User: The target is an HPt domain-containing protein from Aeromonadaceae.

Target sequence: MLNWQQLQDQLPLLDNEQLSKMSQELGEPVLLRLLAVFLNDGQTQGQVLAQAYSAKDYVQMARSCHSLTAACGSYGAVRCQFLSEKLEQSAKQLDEALINQQFTAWQMALSETLALVKERLHQANS

Starting nanobody, numbered sequentially along the chain: QVQLVESGGGVVQTGDSLMLSCTVSGHTSNIFAAGWFRQTPRKQREFVAAINVGDGNTIYGNSVKGRFTVSRDNAKNMVYLRMNSLKPEDTAVYFCAVDEYGVEISSKERHYDYWGQGTQVTVSS

Backbone model:
């Protein structure tokens, strides 16, 4: 059985098949607009979660992770979705050691995911 | 939508100090971090230093740690790189860059969205 670290390593940052289906259904210009909204919301929610983590406010962490799970899932951010789900569980259980490990992994995954979204938006606008 | 202009480069001697400036203009409200990179003909672009424009936290490349200091003046939209104890190995074109919508300071150039044209620093032996 793979642990959560091994499982998250196997997940892509973005599910390109999901994004391709969204582009086919909505059109690329609409998808890009929605990705721009995700970029801004991801940064904002990421900062809220990081502030809750620094304050050891595990209730707020769980609330933020719940929202991030839905947002990440909507745009194929599957690694961040998985990590948000795990971090929500750890925050609810007050497992501080696991929270610390999972927050570190989450922050890295979110940072890299937003970089990929930015790349796509910049390429489309050039 | 963000423009960056580096200045302050030049030719100096080993052991000298030099300060580079980066003027950041345009739509600056979403800038998370500013960084400095350098390019020599022999190697890929190398990370030098970066600063979180909000909280002032910094990171440095191993080859410049202790010698270089990155700073910012948010009121003037300026980013600085003070370079002390310069060595011939510091000879390069120096670029400033900004990371929009970042969530942590990064040394990876792909996180930086807008780049300046570069300024040459040459350190003579």
């Amino acid at each position: 059985m793979l642990n959560w670290q091994q499982l998250q390593d196997q997940l892509p940052l973005l599910d390109n098949e999901q994004l391709s289906k969204m582009s086919q259904e909505l059109g690329e210009p609409v998808l890009l607009r929605l990705l721009a909204v995700f970029l801004n919301d991801g940064q904002t929610q990421g900062q809220v979660l990081a502030q809750a983590y620094s304050a050891k406010d595990y209730v707020q962490m769980a609330r933020s992770c719940h929202s991030l799970t839905a947002a990440c899932g909507s745009y194929g951010a599957v690694r961040c979705q998985f990590l948000s789900e795990k971090l929500e569980q750890s925050a609810k259980q007050l497992d501080e050691a696991l929270i610390n490990q999972q927050f570190t992994a989450w922050q890295m995954a979110l940072s890299e995911t937003l970089a990929l979204v930015k790349e796509r938006l910049h390429q489309a606008n050039s | 939508q963000v423009q960056l202009v580096e200045s302050g480069g030049g030719v100096v001697q080993t052991g000298d100090s030099l300060m580079l400036s980066c003027t950041v203009s345009g739509h600056t409200s979403n800038i998370f971090a500013a960084g400095w990179f350098r390019q020599t003909p022999r190697k890929q672009r190398e990370f030098v230093a970066a600063i979180n424009v909000g909280d002032g936290n910094t990171i440095y490349g191993n080859s410049v740690k202790g010698r270089f200091t990155v700073s910012r003046d948010n009121a003037k939209n300026m980013v600085y790189l003070r370079m002390n104890s310069l060595k011939p190995e510091d000879t390069a074109v120096y670029f400033c860059a900004v990371d929009e919508y970042g969530v942590e300071i990064s040394s990876k150039e792909r996180h930086y969205d807008y780049w300046g044209q570069g300024t040459q620093v040459t350190v003579s032996s």

Model: All structures and binding effects here come from computation, not measurement.

User: What does H111S in the nanobody's CDR3 do?

Model: H111 rests against target S111, E112 and A115, hydrogen-bonds to E112, and makes a backbone hydrogen bond to K118. The mutant is predicted to bind far worse. No reliable pose emerges, perhaps because serine is too small to cover that stretch of helix. The starting design remains the template, the best design so far.

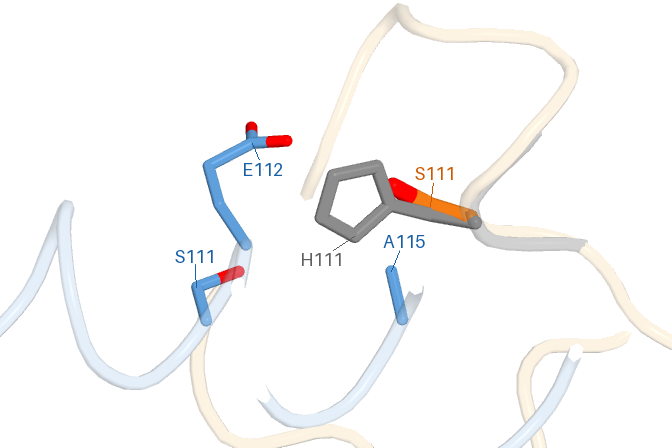
H111S laid onto the template's pose near target S111, E112 and A115, with the old side chain gray, the new one orange and target residues blue. Here and below, any dashes link polar atoms that lie close in one sampled model; some don't hold up in repeat predictions, and the text doesn't count them.

User: What about Y101F+V103L, both in CDR3?

Model: Y101 lies against target L39, N40 and Q43, and V103 against Q43, L110 and S111. The pair is predicted to be tolerated, with no real gain, so the template stays. F101 keeps the same partners, suggesting the hydroxyl is dispensable. L103 additionally reaches target G46, Q47 and L114, without evident benefit.

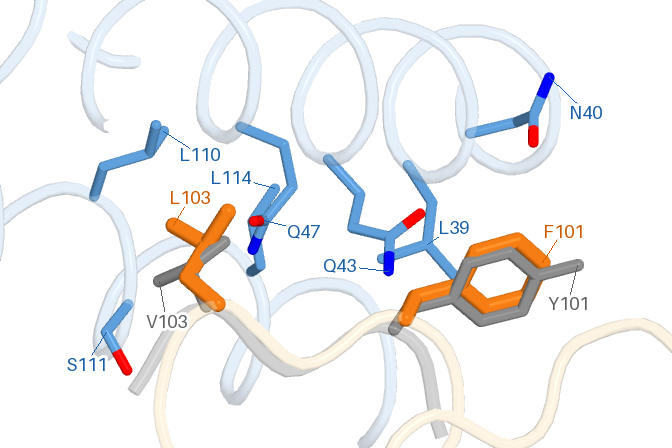
Y101F+V103L with target L39, N40, Q43, Q47, L110, S111 and L114.

User: How does R110Y in CDR3 fare?

Model: R110 forms a salt bridge with target E112. Tyrosine is predicted to stabilize the complex, and this mutant becomes the template. Y110 leans on E112 and hydrogen-bonds to it, while binder K108 loses its own salt bridge to that glutamate. A ring offering both surface contact and a hydrogen bond may serve better here than a flexible charged chain.

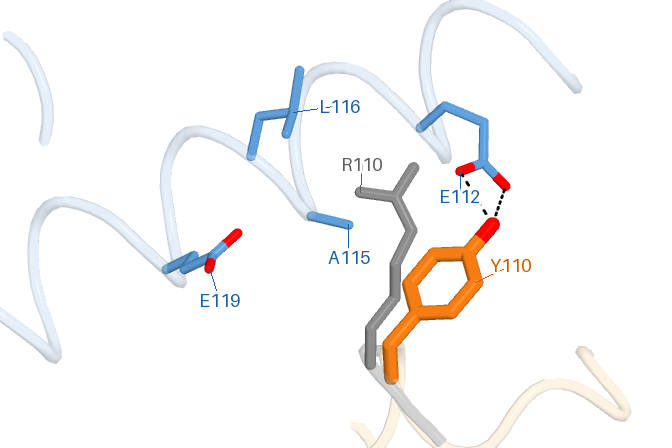
R110Y with target E112, A115, L116 and E119.

User: And F32Q+E104S?

Model: F32, in CDR1, only grazes target Q43 and Q47, while E104, in CDR3, sits against Q107 and S111. Together the mutations are predicted to be severely damaging and are dropped. The mutant has no dependable pose. F32 might help support CDR3, but neither mutation can be blamed individually.

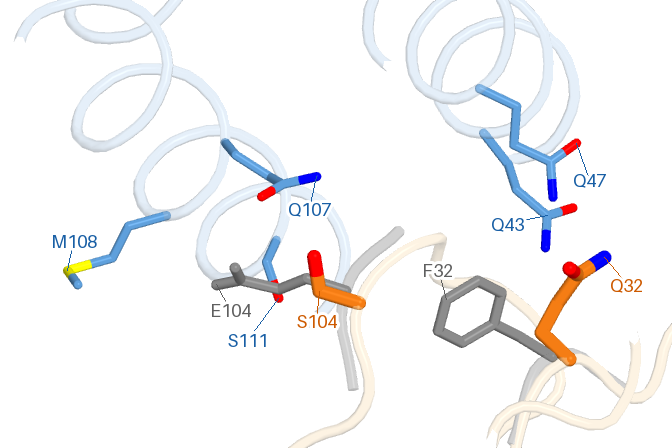
F32Q+E104S laid onto the template's pose near target Q43, Q47, Q107, M108 and S111.

User: What happens with H111Y?

Model: In the template, H111 touches target S111, hydrogen-bonds to E112 and holds K118 through its backbone. The change is predicted to destabilize the complex greatly and is not kept. No convincing pose is found. Tyrosine is longer than histidine and may not fit with the loop arranged as it is.

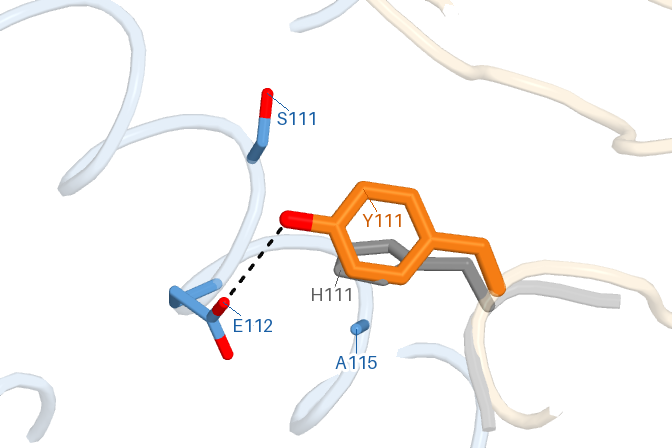
H111Y with target S111, E112 and A115.

User: And the combination K108R+H111Y?

Model: K108, also in CDR3, has no lasting target contact in the template, and H111 meets target S111, E112 and K118. This mutant is predicted to bind much worse, leaving the template unchanged. The pose is again uncertain, so arginine alone evidently cannot compensate for the tyrosine.

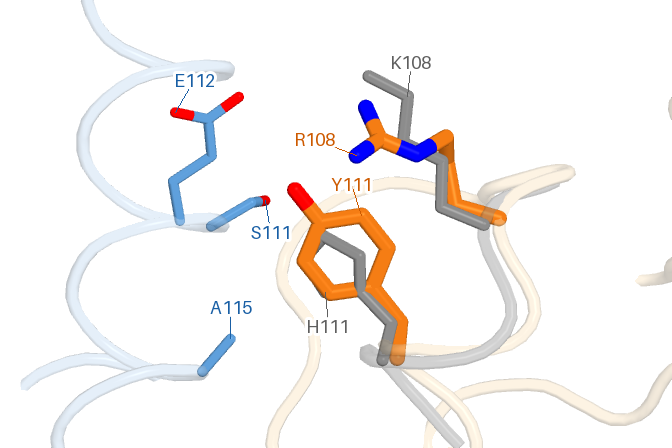
K108R+H111Y with target S111, E112 and A115.

User: What does Y101F+D113H do?

Model: Y101 contacts target L39, N40 and Q43, and D113, in CDR3, lies against target K118 in a salt bridge. The pair is predicted to be damaging and is set aside. F101 retains its contacts. H113 touches target K118, E119 and H122 and hydrogen-bonds to E119, but the salt bridge is gone, as is the backbone bond from binder H111 to K118. The weaker hold on that lysine is the likely cause, though D113H is not tested alone.

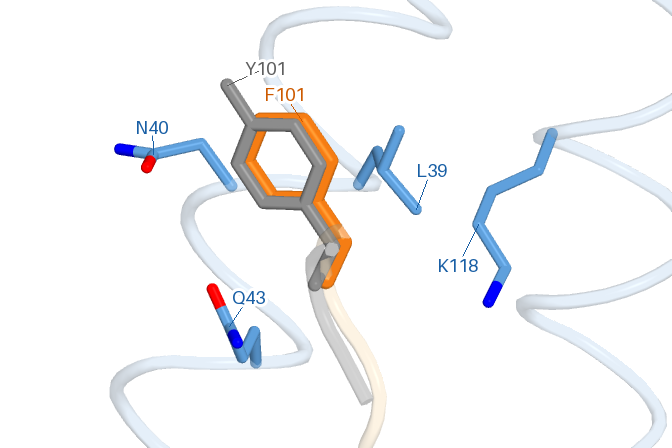
Y101F with target L39, N40, Q43 and K118.

User: How about E104G by itself?

Model: E104 nestles against target Q107 and S111. With glycine there, the nanobody is predicted to bind far worse, so the template stands. No trustworthy pose remains. Removing the side chain may both sacrifice those contacts and loosen the loop.

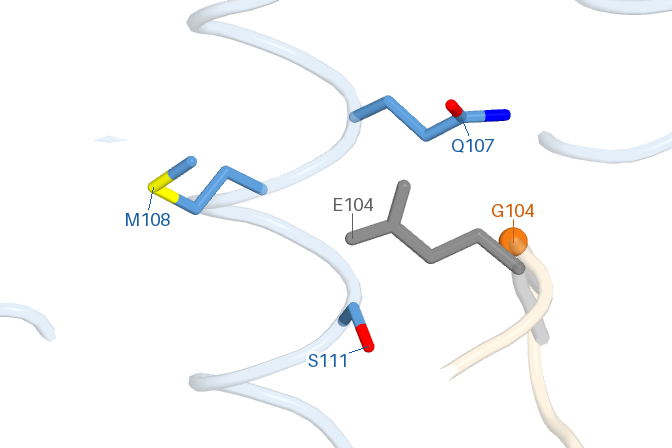
E104G with target Q107, M108 and S111.

User: What comes of Y101F+V103I+H111F?

Model: Y101 touches target L39, N40 and Q43; V103 touches Q43, L110 and S111; and H111 engages S111, E112 and K118. The combination is predicted to leave binding about the same and is not carried forward. F101 keeps its partners, and I103 adds target Q107. F111 covers target S111, E112 and A115 and preserves the backbone bond to K118, though not the hydrogen bond to E112. A flat ring without tyrosine's hydroxyl may stand in for histidine, at least alongside these other mutations.

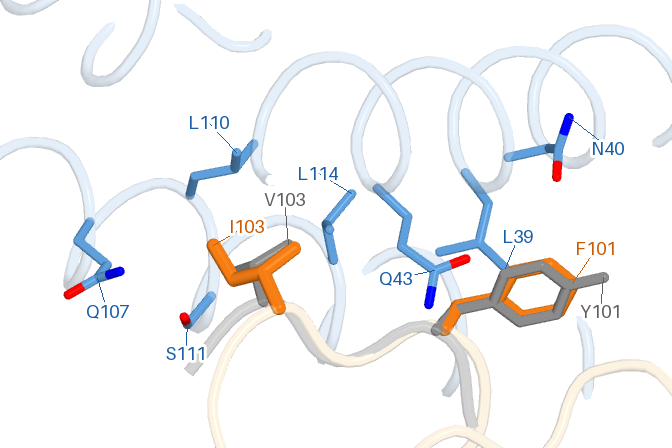
Y101F and V103I with target L39, N40, Q43, Q107, L110, S111 and L114.

User: And E100A+Y101P+D113S?

Model: E100, in CDR3, makes a backbone hydrogen bond to target K118, Y101 rests on L39, N40 and Q43, and D113 pairs its charge with K118. These mutations are predicted to destabilize the complex severely and are discarded. The mutant cannot be placed reliably. Proline could distort the loop and serine cannot form the salt bridge, but their effects are not separable.

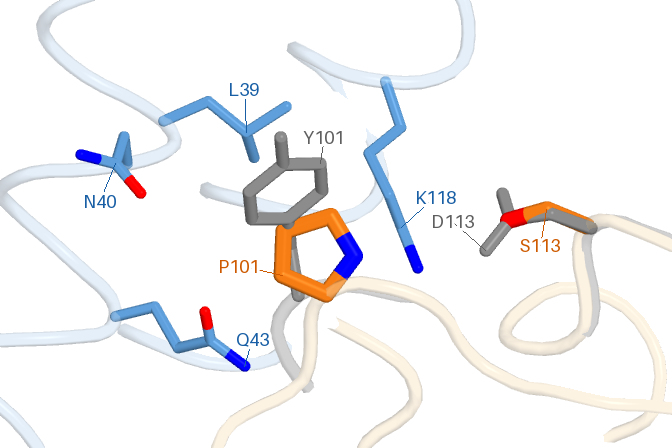
Y101P and D113S laid onto the template's pose near target L39, N40, Q43 and K118.

User: What about E100L+V103T+H111L?

Model: E100 and H111 both bond to target K118 through the backbone, H111 also meets S111 and E112, and V103 sits against Q43, L110 and S111. The set is predicted to be highly damaging, so the template is retained. There is no clear pose to inspect. Possible causes include losing the ring at 111 and placing a polar threonine beside target L110.

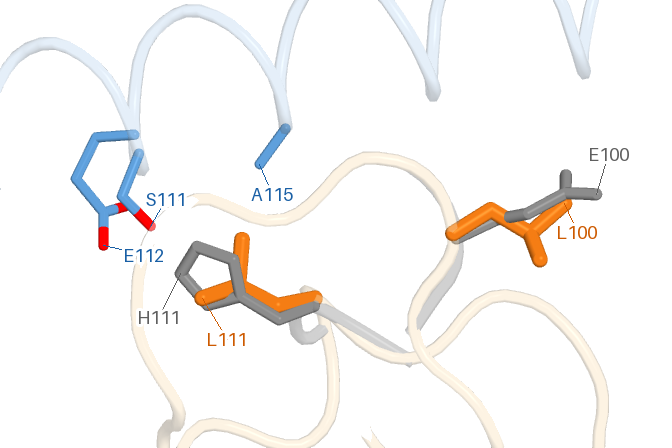
E100L and H111L laid onto the template's pose near target S111, E112 and A115.

User: How does E104G+K108R+H111Y turn out?

Model: E104 contacts target Q107 and S111, K108 has no stable partner, and H111 contacts S111, E112 and K118. The triple mutant is predicted to bind better and becomes the template, retaining R110Y.

The pose shifts. R108 stretches along target E112, A115 and L116 and forms a salt bridge with E112. Y111 covers target S111 and A115 and keeps the backbone bond to K118, while G104 only brushes Q107 and S111. Binder Y101 and V103 gain backbone hydrogen bonds to target Q47 and Q107, respectively, and V103 reaches G46. In exchange, binder D99 and E100 lose their bonds to K118, and Y101 leaves target L39.

E104G, H111Y and K108R+H111Y are each predicted to be very damaging separately, so the gain depends on the combination. Glycine may let the loop settle into an arrangement that accommodates the larger residues.

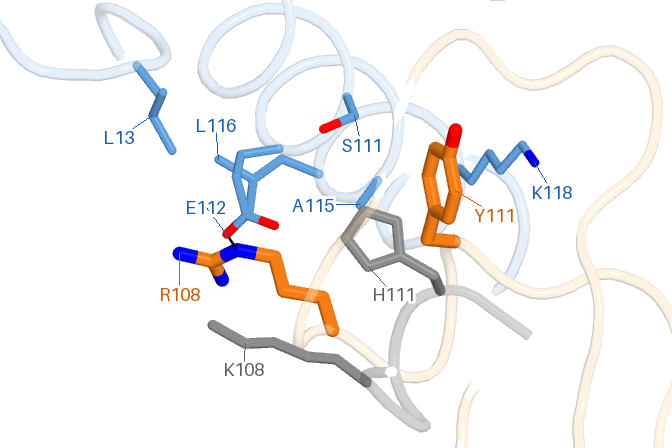
K108R and H111Y with target L13, S111, E112, A115, L116 and K118.

User: What does E100S+Y101N do?

Model: E100 now only skims target Q43, and Y101 makes a backbone hydrogen bond to Q47. The pair is predicted to be advantageous and joins the template. S100 has no persistent target contact, but N101 keeps the Q47 bond and adds hydrogen bonds to target Q43 and K118. The backbone bond to target S111 passes from binder I105 to G104, and V103 loses contact with Q43 and S111. A short amide seems well suited to linking polar residues on two helices, although S100 may also contribute.

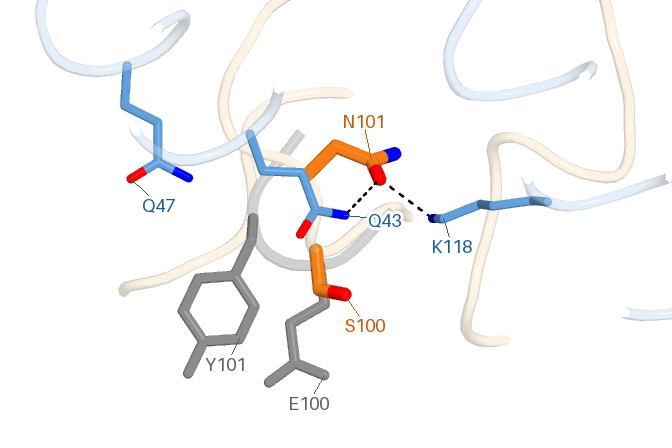
E100S+Y101N with target Q43, Q47 and K118.

User: And Y110K?

Model: In the current pose, Y110 lies against target E119 and H122. Lysine is predicted to destabilize the complex sharply and is not adopted. No credible pose is found, even though lysine could in principle pair with E119. As with the earlier replacement of arginine, tyrosine's broad ring seems more useful here than a positive charge.

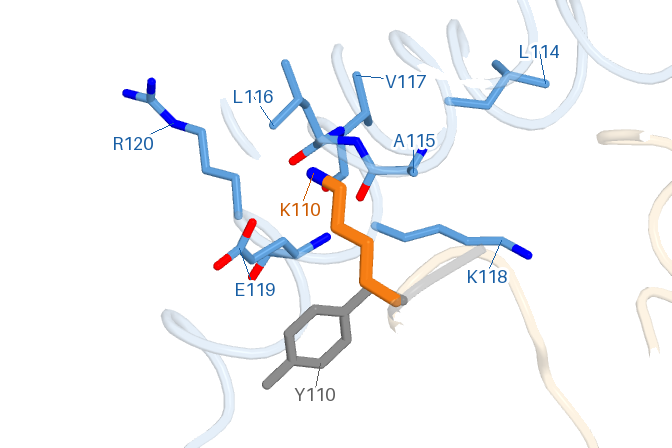
Y110K laid onto the template's pose near target L114 through R120.

User: What about S106T+R108I+Y110F?

Model: S106, in CDR3, hydrogen-bonds to target E112. R108 forms a salt bridge with the same glutamate and touches A115 and L116, and Y110 rests on E119 and H122. The mutant is predicted to bind far worse and is not kept. It lacks a well-defined pose. Isoleucine cannot make the salt bridge, a plausible cause, but threonine's extra methyl or the missing tyrosine hydroxyl could also matter.

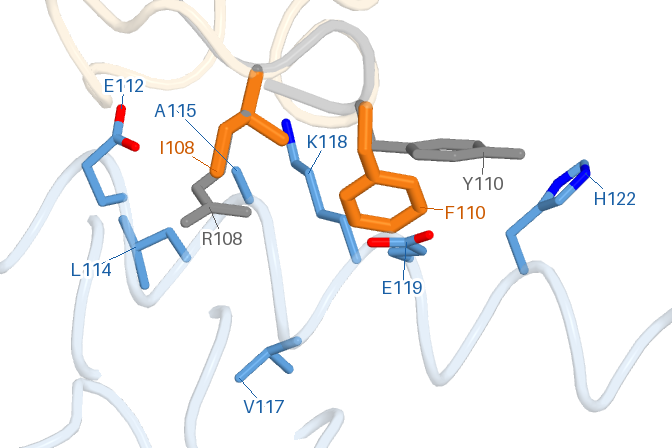
R108I and Y110F laid onto the template's pose near target E112, L114, A115, V117, K118, E119 and H122.

User: Which design is best overall?

Model: The one carrying E100S+Y101N+E104G+K108R+R110Y+H111Y. It is predicted to bind far better than the starting nanobody, with a confidently modelled interface.

Final sequence: QVQLVESGGGVVQTGDSLMLSCTVSGHTSNIFAAGWFRQTPRKQREFVAAINVGDGNTIYGNSVKGRFTVSRDNAKNMVYLRMNSLKPEDTAVYFCAVDSNGVGISSREYYYDYWGQGTQVTVSS

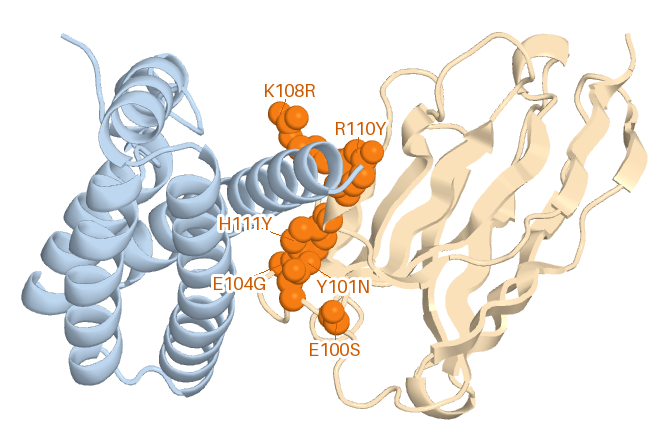
The final complex, with the target pale blue, the binder pale orange and side chains that differ from the start as orange spheres.

User: What does this target want from a binder?

Model: The predictions favor a CDR3 that follows the target helix from Q107 to H122 and reaches across to Q43, G46 and Q47. Two charged target residues appear to anchor it. E112 takes a salt bridge from binder R108 and a hydrogen bond from S106. K118 takes a salt bridge from binder D113, a hydrogen bond from the small, polar N101, and a backbone bond from Y111.

Around these anchors, the predictions favor tyrosine at binder 110, against target E119 and H122, and a ring at 111, over target S111 and A115. In the final design, that ring is a tyrosine that also hydrogen-bonds to S111. Binder 103 suits an aliphatic side chain near target L110, with no evident gain from exceeding valine's size, and the backbones of V103 and G104 bond to target Q107 and S111.

They disfavor serine at binder 111, lysine at 110, and combinations that remove the charge at 108 or 113. G104 and Y111 are favored only as a set with R108, as either one introduced alone is predicted to be severely damaging.